Mutating a minibinder against a C-type lectin domain

A leucine on a beta strand of the target, between a phenylalanine and a glycine, marks the site studied here. The target is a C-type lectin domain-containing protein from Eupercaria, possibly just one domain of it, and the binder is a 90-residue minibinder. All structures and binding effects described here come from computation, and none has been measured in a laboratory.

Target sequence: MENGTMQTHHFVPFYCFSLTAVEVKKTWEGALEYCRETHTDLTTLQSDTEQLLTLSEIRHDHITGRVWIGLRFLGDHWLWVNGDPMVYENWRQGDQEHQCPLRKRCGALTKEGHWENWDCGEELHFISLAMRTV

Starting binder: MLKIFIEPKKAENPILGAKFIVYESEDGKKKYLKKPKIYSYNKETDETKVIKEYDDIEIDLDATEEEIIKIAKKIAEENGFEDIKVIPIR

The predicted pose of the binder on its target:
Amino acid sequence: MENGTMQTHHFVPFYCFSLTAVEVKKTWEGALEYCRETHTDLTTLQSDTEQLLTLSEIRHDHITGRVWIGLRFLGDHWLWVNGDPMVYENWRQGDQEHQCPLRKRCGALTKEGHWENWDCGEELHFISLAMRTV
Amino acid sequence: MLKIFIEPKKAENPILGAKFIVYESEDGKKKYLKKPKIYSYNKETDETKVIKEYDDIEIDLDATEEEIIKIAKKIAEENGFEDIKVIPIR
Repeated sequence: MENGTMQTHHFVPFYCFSLTAVEVKKTWEGALEYCRETHTDLTTLQSDTEQLLTLSEIRHDHITGRVWIGLRFLGDHWLWVNGDPMVYENWRQGDQEHQCPLRKRCGALTKEGHWENWDCGEELHFISLAMRTV
Repeated sequence: MLKIFIEPKKAENPILGAKFIVYESEDGKKKYLKKPKIYSYNKETDETKVIKEYDDIEIDLDATEEEIIKIAKKIAEENGFEDIKVIPIR
């Protein structure tokens, strides 16, 4: 609350979590560091439901550009930086660039709800995820 | 399970990297870096080659993430990595 960002609390059975659209723009690595310094992480997207909740948060915070999420290409595949499994994909339809990226090795979520590989050095808003025990 | 990736900050093809996986023994009495790997990824062929693979490296059971990262950085530097970025996967 004190950081000037809107927070929402979401329930799934047996879990509570909080999504925050952080109003400061940072590089992907800067965003990760910010989240980890505040004991959160860049968000993951594991289902259509989580996708919709995240888009709702972005809309309510008046973010008009793409945002960083916890996707990073490392080694020879994409992974979630918080260790979540890659069991859900929502890359922009028809986009093949993410399969073998050289420069654009970080994942961003567009306002239309698709993932795009993007230049990790660009400064974007980002979505943090906290798992909370109430 | 902690994983640590180390890559040079400057991306060149092939993309050089080091991968470290923290593993605990079944009895919980030992902790290891599981067969650390130095790899090369060629974006033009979409091929990954393991350049070097270490045997498991025993580490202190109570090693912190920061201590583990220091070990990983040392191994990467011994393999010629300079000006690196470290990405922990938790």

That leucine, target Leu74, initially touches binder Phe5 and Ile87. The site extends to target Leu79 and Val81, a helix bearing Glu29 and Arg36, and a loop running from Cys100 to Arg105. Each mutant is compared with the parent sequence, meaning the best design so far.

1. What happens when E12M, D46V and I89Y are made together? Result: The combination is computed to be strongly unfavorable and is dropped. In the parent sequence, Glu12 grazes target Leu102, Asp46 rests on target Cys100, and Ile89 lies against target Leu79 and Val81. The mutant cannot be placed reliably on the target, so its contacts are unknown and no single mutation can be blamed.

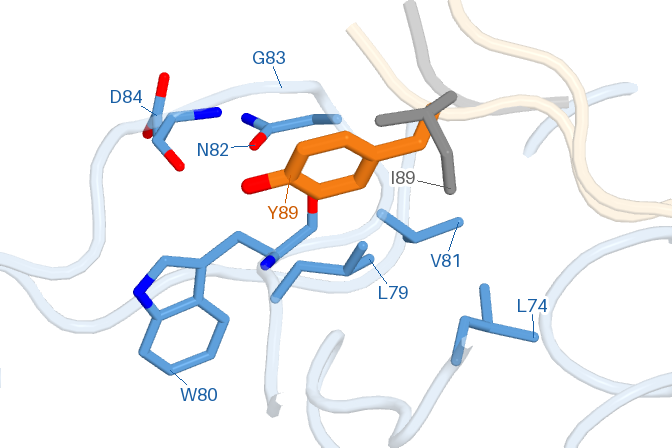
I89Y is overlaid on the parent pose near target Leu74, Leu79 and Val81, with the old side chain gray, the new one orange and the target residues blue. Throughout, dashed lines are the polar contacts of just the one model drawn; some don't hold up in repeat predictions, and the text doesn't count them.

2. How does I89V fare? Result: It is computed to be favorable, and this mutant becomes the parent sequence. Valine, on the binder's last strand, keeps isoleucine's contacts with target Leu79 and Val81. Binder Ile87 now also reaches target Glu29, and binder Arg90 reaches target Asn82. The smaller side chain may let the strand settle more closely.

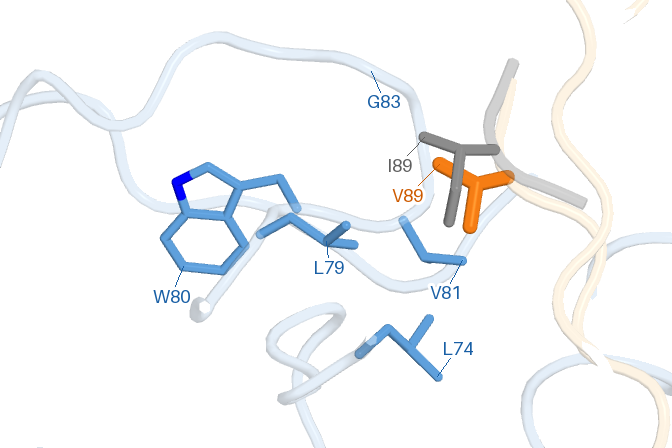
I89V is shown beside target Leu74, Leu79 and Val81.

3. What does E44D do? Result: The change is computed to be favorable and is carried forward. This binder loop residue keeps its negative charge and becomes one carbon shorter. Neither version holds a lasting contact with the target, so the contacts do not explain the gain.

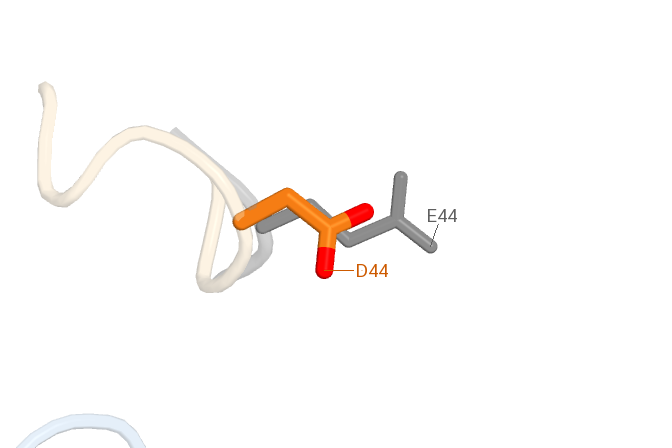
E44D is shown with no target residue close enough to draw.

4. What follows from P88L? Result: This mutation is computed to be strongly unfavorable, so proline stays on the binder's last strand. The backbone hydrogen bond to target Arg36 survives, but binder Ile15, Lys43 and Ile87 lose touch with target Leu102, Cys100 and Trp28, respectively. Proline restricts the backbone, and may hold a shape that seats the wider interface.

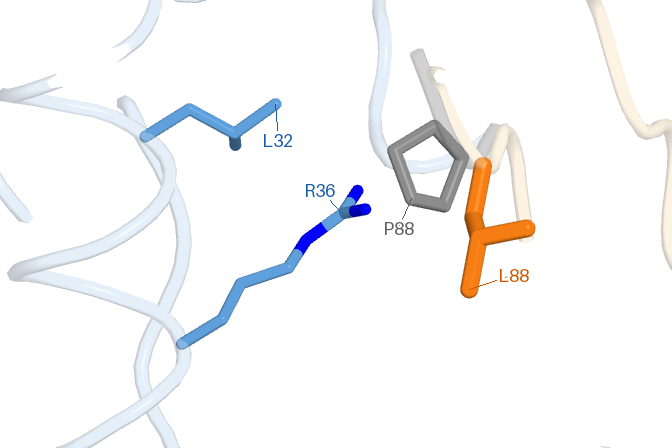
P88L appears next to target Leu32 and Arg36.

5. How do K43P, K85W and V89I act together? Result: The trio is computed to be favorable, and all three enter the parent sequence. Binder Lys85 has a salt bridge to target Glu29 but sits near the like charge of target Arg72. Tryptophan instead hydrogen bonds to Glu29 and lies against it, Arg72 and target Cys120. Binder positions 43 and 89 keep their partners. Elsewhere, binder Glu7 gains contact with target Leu74 and a hydrogen bond to the Gly75 backbone, and the backbone of binder Ala11 bonds to target Arg103. Relief of repulsion is a plausible cause, but the three effects are not separated.

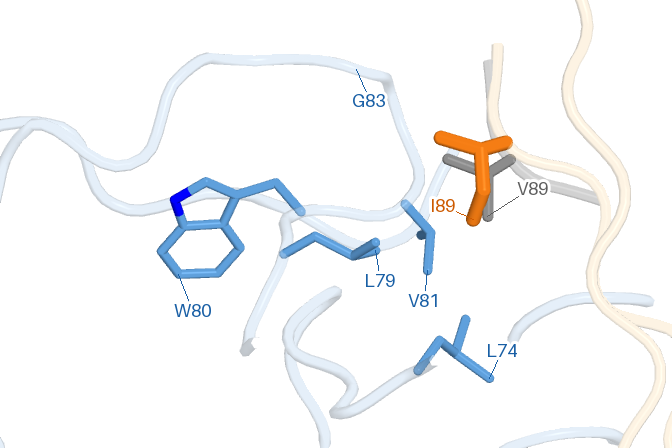
V89I is shown with target Leu74, Leu79 and Val81.

6. What is the effect of P43L? Result: Leucine is computed to be highly unfavorable here and is not kept. Proline in this binder loop touches target Cys100 and Leu102, whereas leucine touches Pro101 and Leu102. Binder Ile15 also loses target Leu102, and binder Asp46 loses target Cys100. The longer side chain may push its neighbors off the target loop.

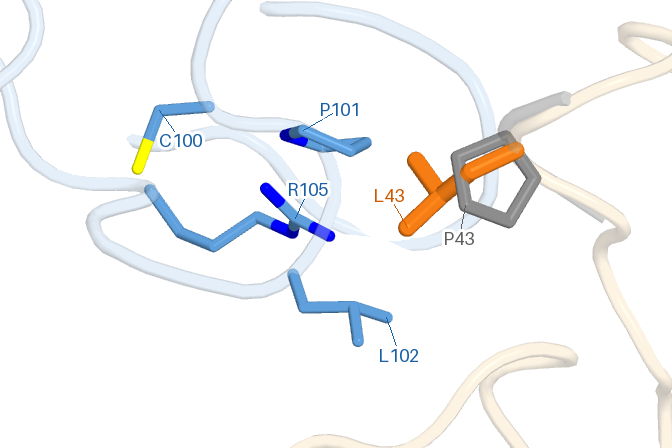
P43L is drawn with target Cys100, Pro101, Leu102 and Arg105.

7. How does A11P compare? Result: It is computed to be about neutral, and the parent sequence stands. Alanine and proline both form a backbone hydrogen bond from this binder loop to target Arg103, which may be why the swap matters little.

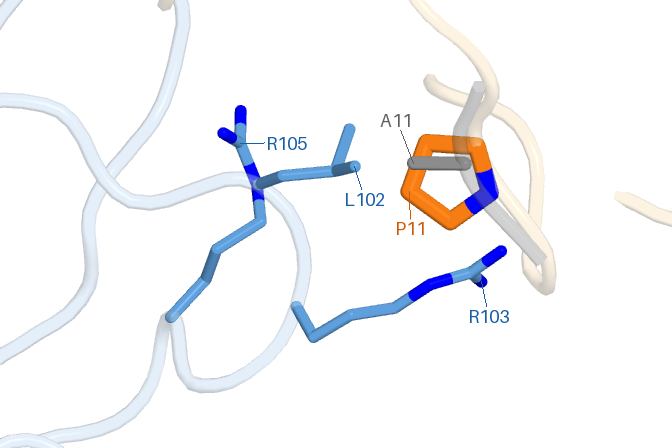
A11P is shown near target Leu102, Arg103 and Arg105.

8. What comes of combining F5Y, I15D and Y39N? Result: Together they are computed to be strongly unfavorable, and none is retained. Binder Tyr5 still covers target Leu74 and Leu79. Binder Asp15 trades packing against target Leu102 and Arg105 for a salt bridge to Arg105, while binder Glu7 loses its own bridge to that arginine. Binder Asn39 gives up tyrosine's hydrogen bond and packing with target Gly75, and binder Ile87 leaves target Arg72. Any of these losses could contribute.

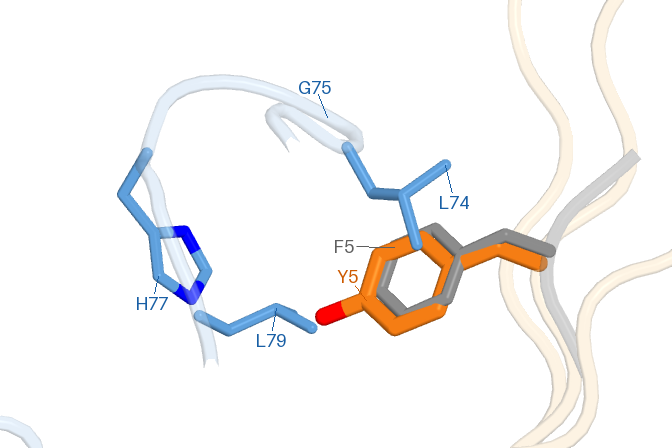
F5Y appears beside target Leu74, Gly75, His77 and Leu79.

9. What does F5Y do alone? Result: The computed effect is roughly neutral, and phenylalanine stays. Either ring on the binder's first strand covers target Leu74 and Leu79, and tyrosine also touches Gly75. This points to I15D, Y39N or their combination with other changes as the source of the previous mutant's penalty.

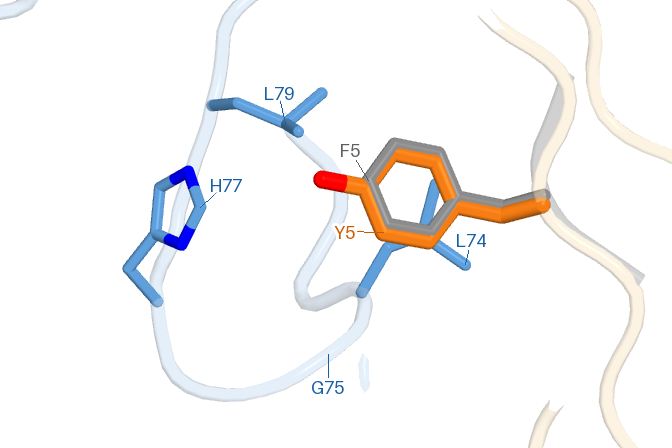
F5Y is drawn with target Leu74, Gly75, His77 and Leu79.

10. What happens with E7Y? Result: The mutation is computed to be strongly unfavorable and is discarded. Glu7, on the binder's first strand, touches target Leu74, hydrogen bonds to the Gly75 backbone and pairs with Arg105. The mutant is modelled in a different pose, with Tyr7 against target Phe14, Tyr15, Thr49 and Glu50, and hydrogen bonded to the last. The carboxylate probably helps fix the original placement.

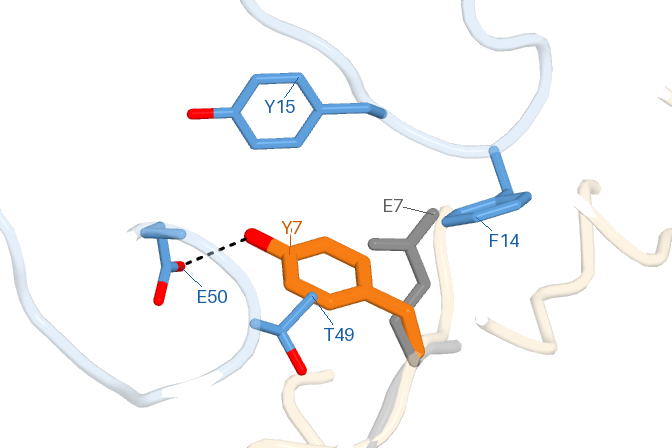
E7Y is shown near target Phe14, Tyr15, Thr49 and Glu50, with the old binder laid onto the mutant's pose.

11. How does a mutant with Y39E, I87F and R90E fare? Result: This set is computed to be highly unfavorable, leaving the parent sequence unchanged. Before mutation, binder Tyr39 bonds to target Gly75, binder Ile87 nestles against target Trp28, Arg72 and Leu74, and binder Arg90 meets target Arg36 and Val81. Glutamate might seem a natural partner for Arg36, but no dependable pose emerges, and the cause remains unassigned.

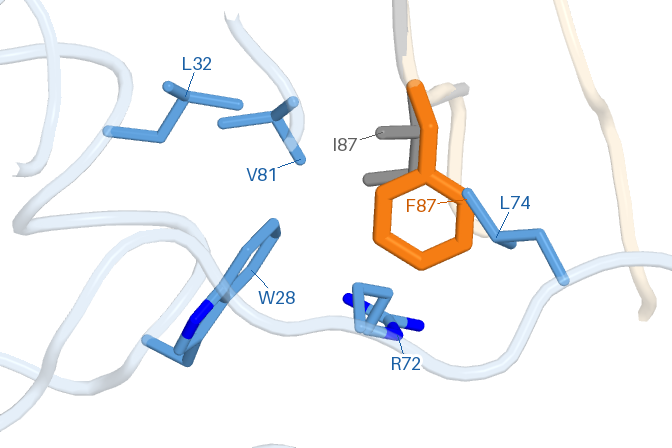
I87F is overlaid on the parent pose among target Trp28, Leu32, Arg72, Leu74 and Val81.

12. What about F5S, V86W and R90E? Result: The three are computed to be strongly unfavorable and are dropped. Serine removes the binder ring that covers target Leu74 and Leu79, and tryptophan adds bulk where binder Val86 only brushes target Glu29. The predicted complex is too uncertain to read. R90E is shared with the previous mutant, but neither isolates it.

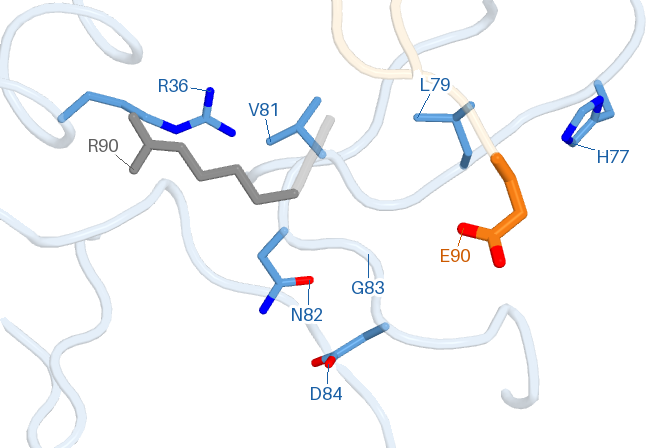
R90E is overlaid on the parent pose near target Arg36, Val81 and Asn82.

13. What is the effect of I87A? Result: Alanine is computed to be very unfavorable, so isoleucine remains. From the binder's last strand, Ile87 spans target Trp28, Arg72 and Leu74, while alanine reaches only Leu74. Binder Ile89 picks up a contact with that leucine, and binder Ala11 loses its bond to target Arg103. A methyl group seems too small to fill this space.

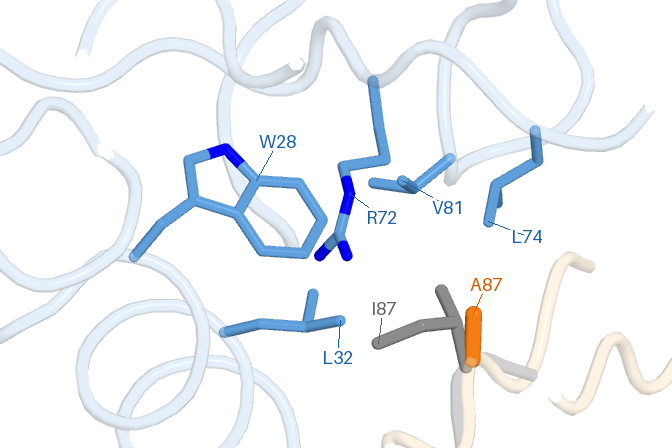
I87A is shown among target Trp28, Arg72 and Leu74.

14. How does R90Q compare? Result: It is computed to make little difference and is not adopted. Glutamine at the binder's end removes a like charge near target Arg36, still lies against that residue and adds contact with target Asn82. The backbone hydrogen bond to target Val81 persists, and may matter more than the positive charge does.

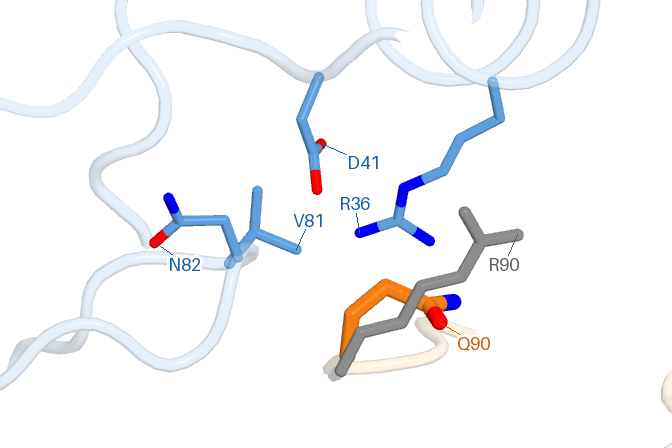
R90Q appears with target Arg36, Asp41, Val81 and Asn82.

15. What does I15E do? Result: The change is computed to be strongly unfavorable and is set aside. On the binder's second strand, packing against target Leu102 and Arg105 gives way to a salt bridge with Arg105. Binder Glu7 loses its bonds to target Gly75 and Arg105 and pairs with Arg72 instead, and binder Ala11 loses its bond to target Arg103. As in the mutant containing I15D, the new acid appears to displace an existing salt bridge while sacrificing nonpolar contact.

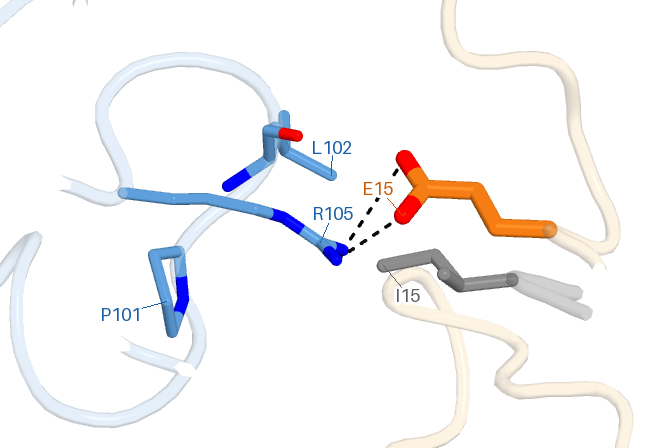
I15E is drawn beside target Pro101, Leu102 and Arg105.

16. What does I89V do in the current parent sequence? Result: Valine is again computed to be favorable and is carried forward. Both side chains touch target Leu79 and Val81, so the contacts offer no clear reason. The repeat suggests that mutant 5 owes its gain to K43P, K85W or both, despite V89I.

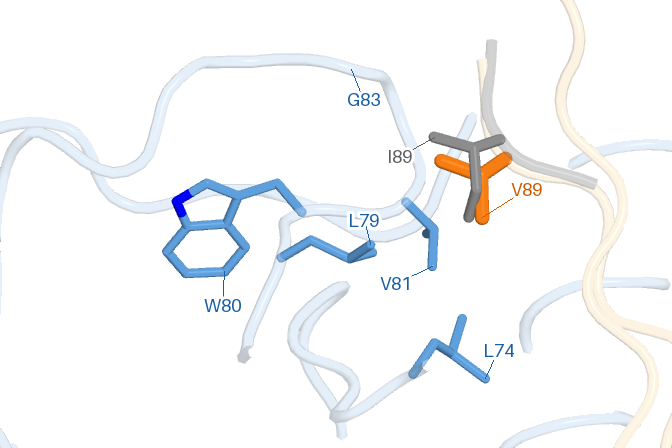
I89V is shown near target Leu74, Leu79 and Val81.

17. How does A11F fare? Result: It is computed to be unfavorable, and alanine stays. In this parent sequence, Ala11 only skims target Leu102, Arg103 and Arg105. Phenylalanine presses against the first two, but binder Glu7 loses contact with target Leu74. The added bulk may disturb the fit nearby.

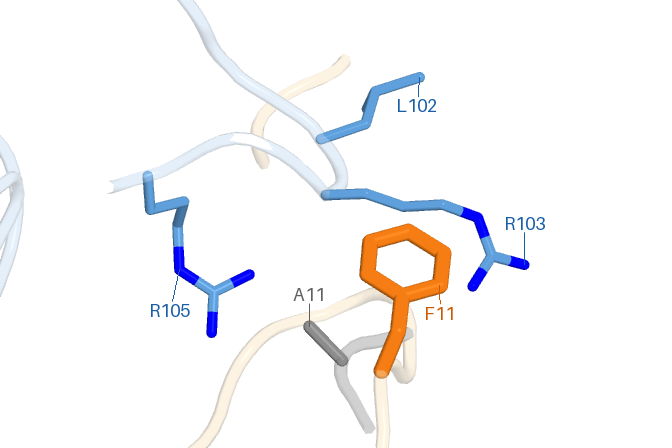
A11F appears beside target Leu102, Arg103 and Arg105.

18. What follows from K9E? Result: The charge reversal is computed to be essentially neutral and is not kept. Neither residue in this binder loop engages the target consistently, which fits the lack of effect.

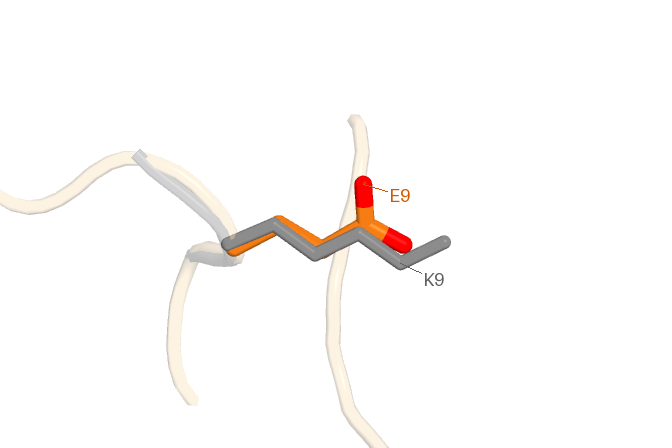
K9E is shown with no target residue near enough to draw.

19. What happens with Y41A? Result: This mutation is computed to be unfavorable, so the parent sequence stands. Tyr41, on the binder's fourth strand, lies against target Phe73 and Asp76, whereas alanine scarcely reaches Gly75. Binder Trp85 gains contact with target Gly121, and the backbone of binder Val86 bonds to target Glu29 as binder Ile87 leaves it. These shifts apparently do not make up for the missing ring.

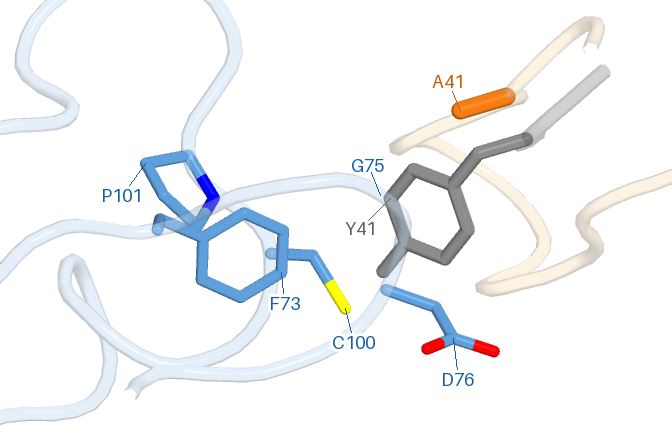
Y41A is drawn with target Phe73, Gly75 and Asp76.

The best design overall is mutant 16, which carries K43P, E44D, K85W and I89V. It is computed to be far more favorable than the starting binder, and its interface is predicted with confidence.

Final binder: MLKIFIEPKKAENPILGAKFIVYESEDGKKKYLKKPKIYSYNPDTDETKVIKEYDDIEIDLDATEEEIIKIAKKIAEENGFEDIWVIPVR

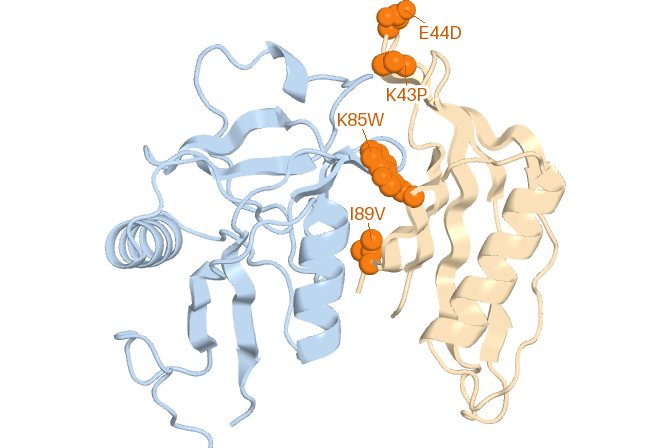
The final complex has the target in pale blue and the binder in pale orange, with side chains that differ from the start as orange spheres.

What does this target want from a binder? The predictions favor well-sized nonpolar side chains over target Leu74, Leu79 and Val81. On the binder, that means phenylalanine or tyrosine at 5, isoleucine at 87 reaching to target Trp28 and Arg72, and valine in preference to isoleucine at 89. Against target Leu102 and Arg105 they favor nonpolar Ile15 on the binder, with its Glu7 supplying the salt bridge. The ring of binder Tyr41 is favored against target Phe73 and Asp76.

The predictions also prefer proline to leucine at binder positions 43 and 88, and aspartate to glutamate at 44 for no evident reason. Binder Trp85 against target Glu29 and Cys120, and binder Tyr39 bonded to target Gly75, belong to the best design, though neither is tested alone. Binder positions 9 and 90 tolerate the single changes tried. The changes predicted to hurt are an acid at 15, tyrosine at 7, a bulky ring at 11, and trimming 41 or 87 to alanine. A new contact should always be weighed against the contacts it displaces.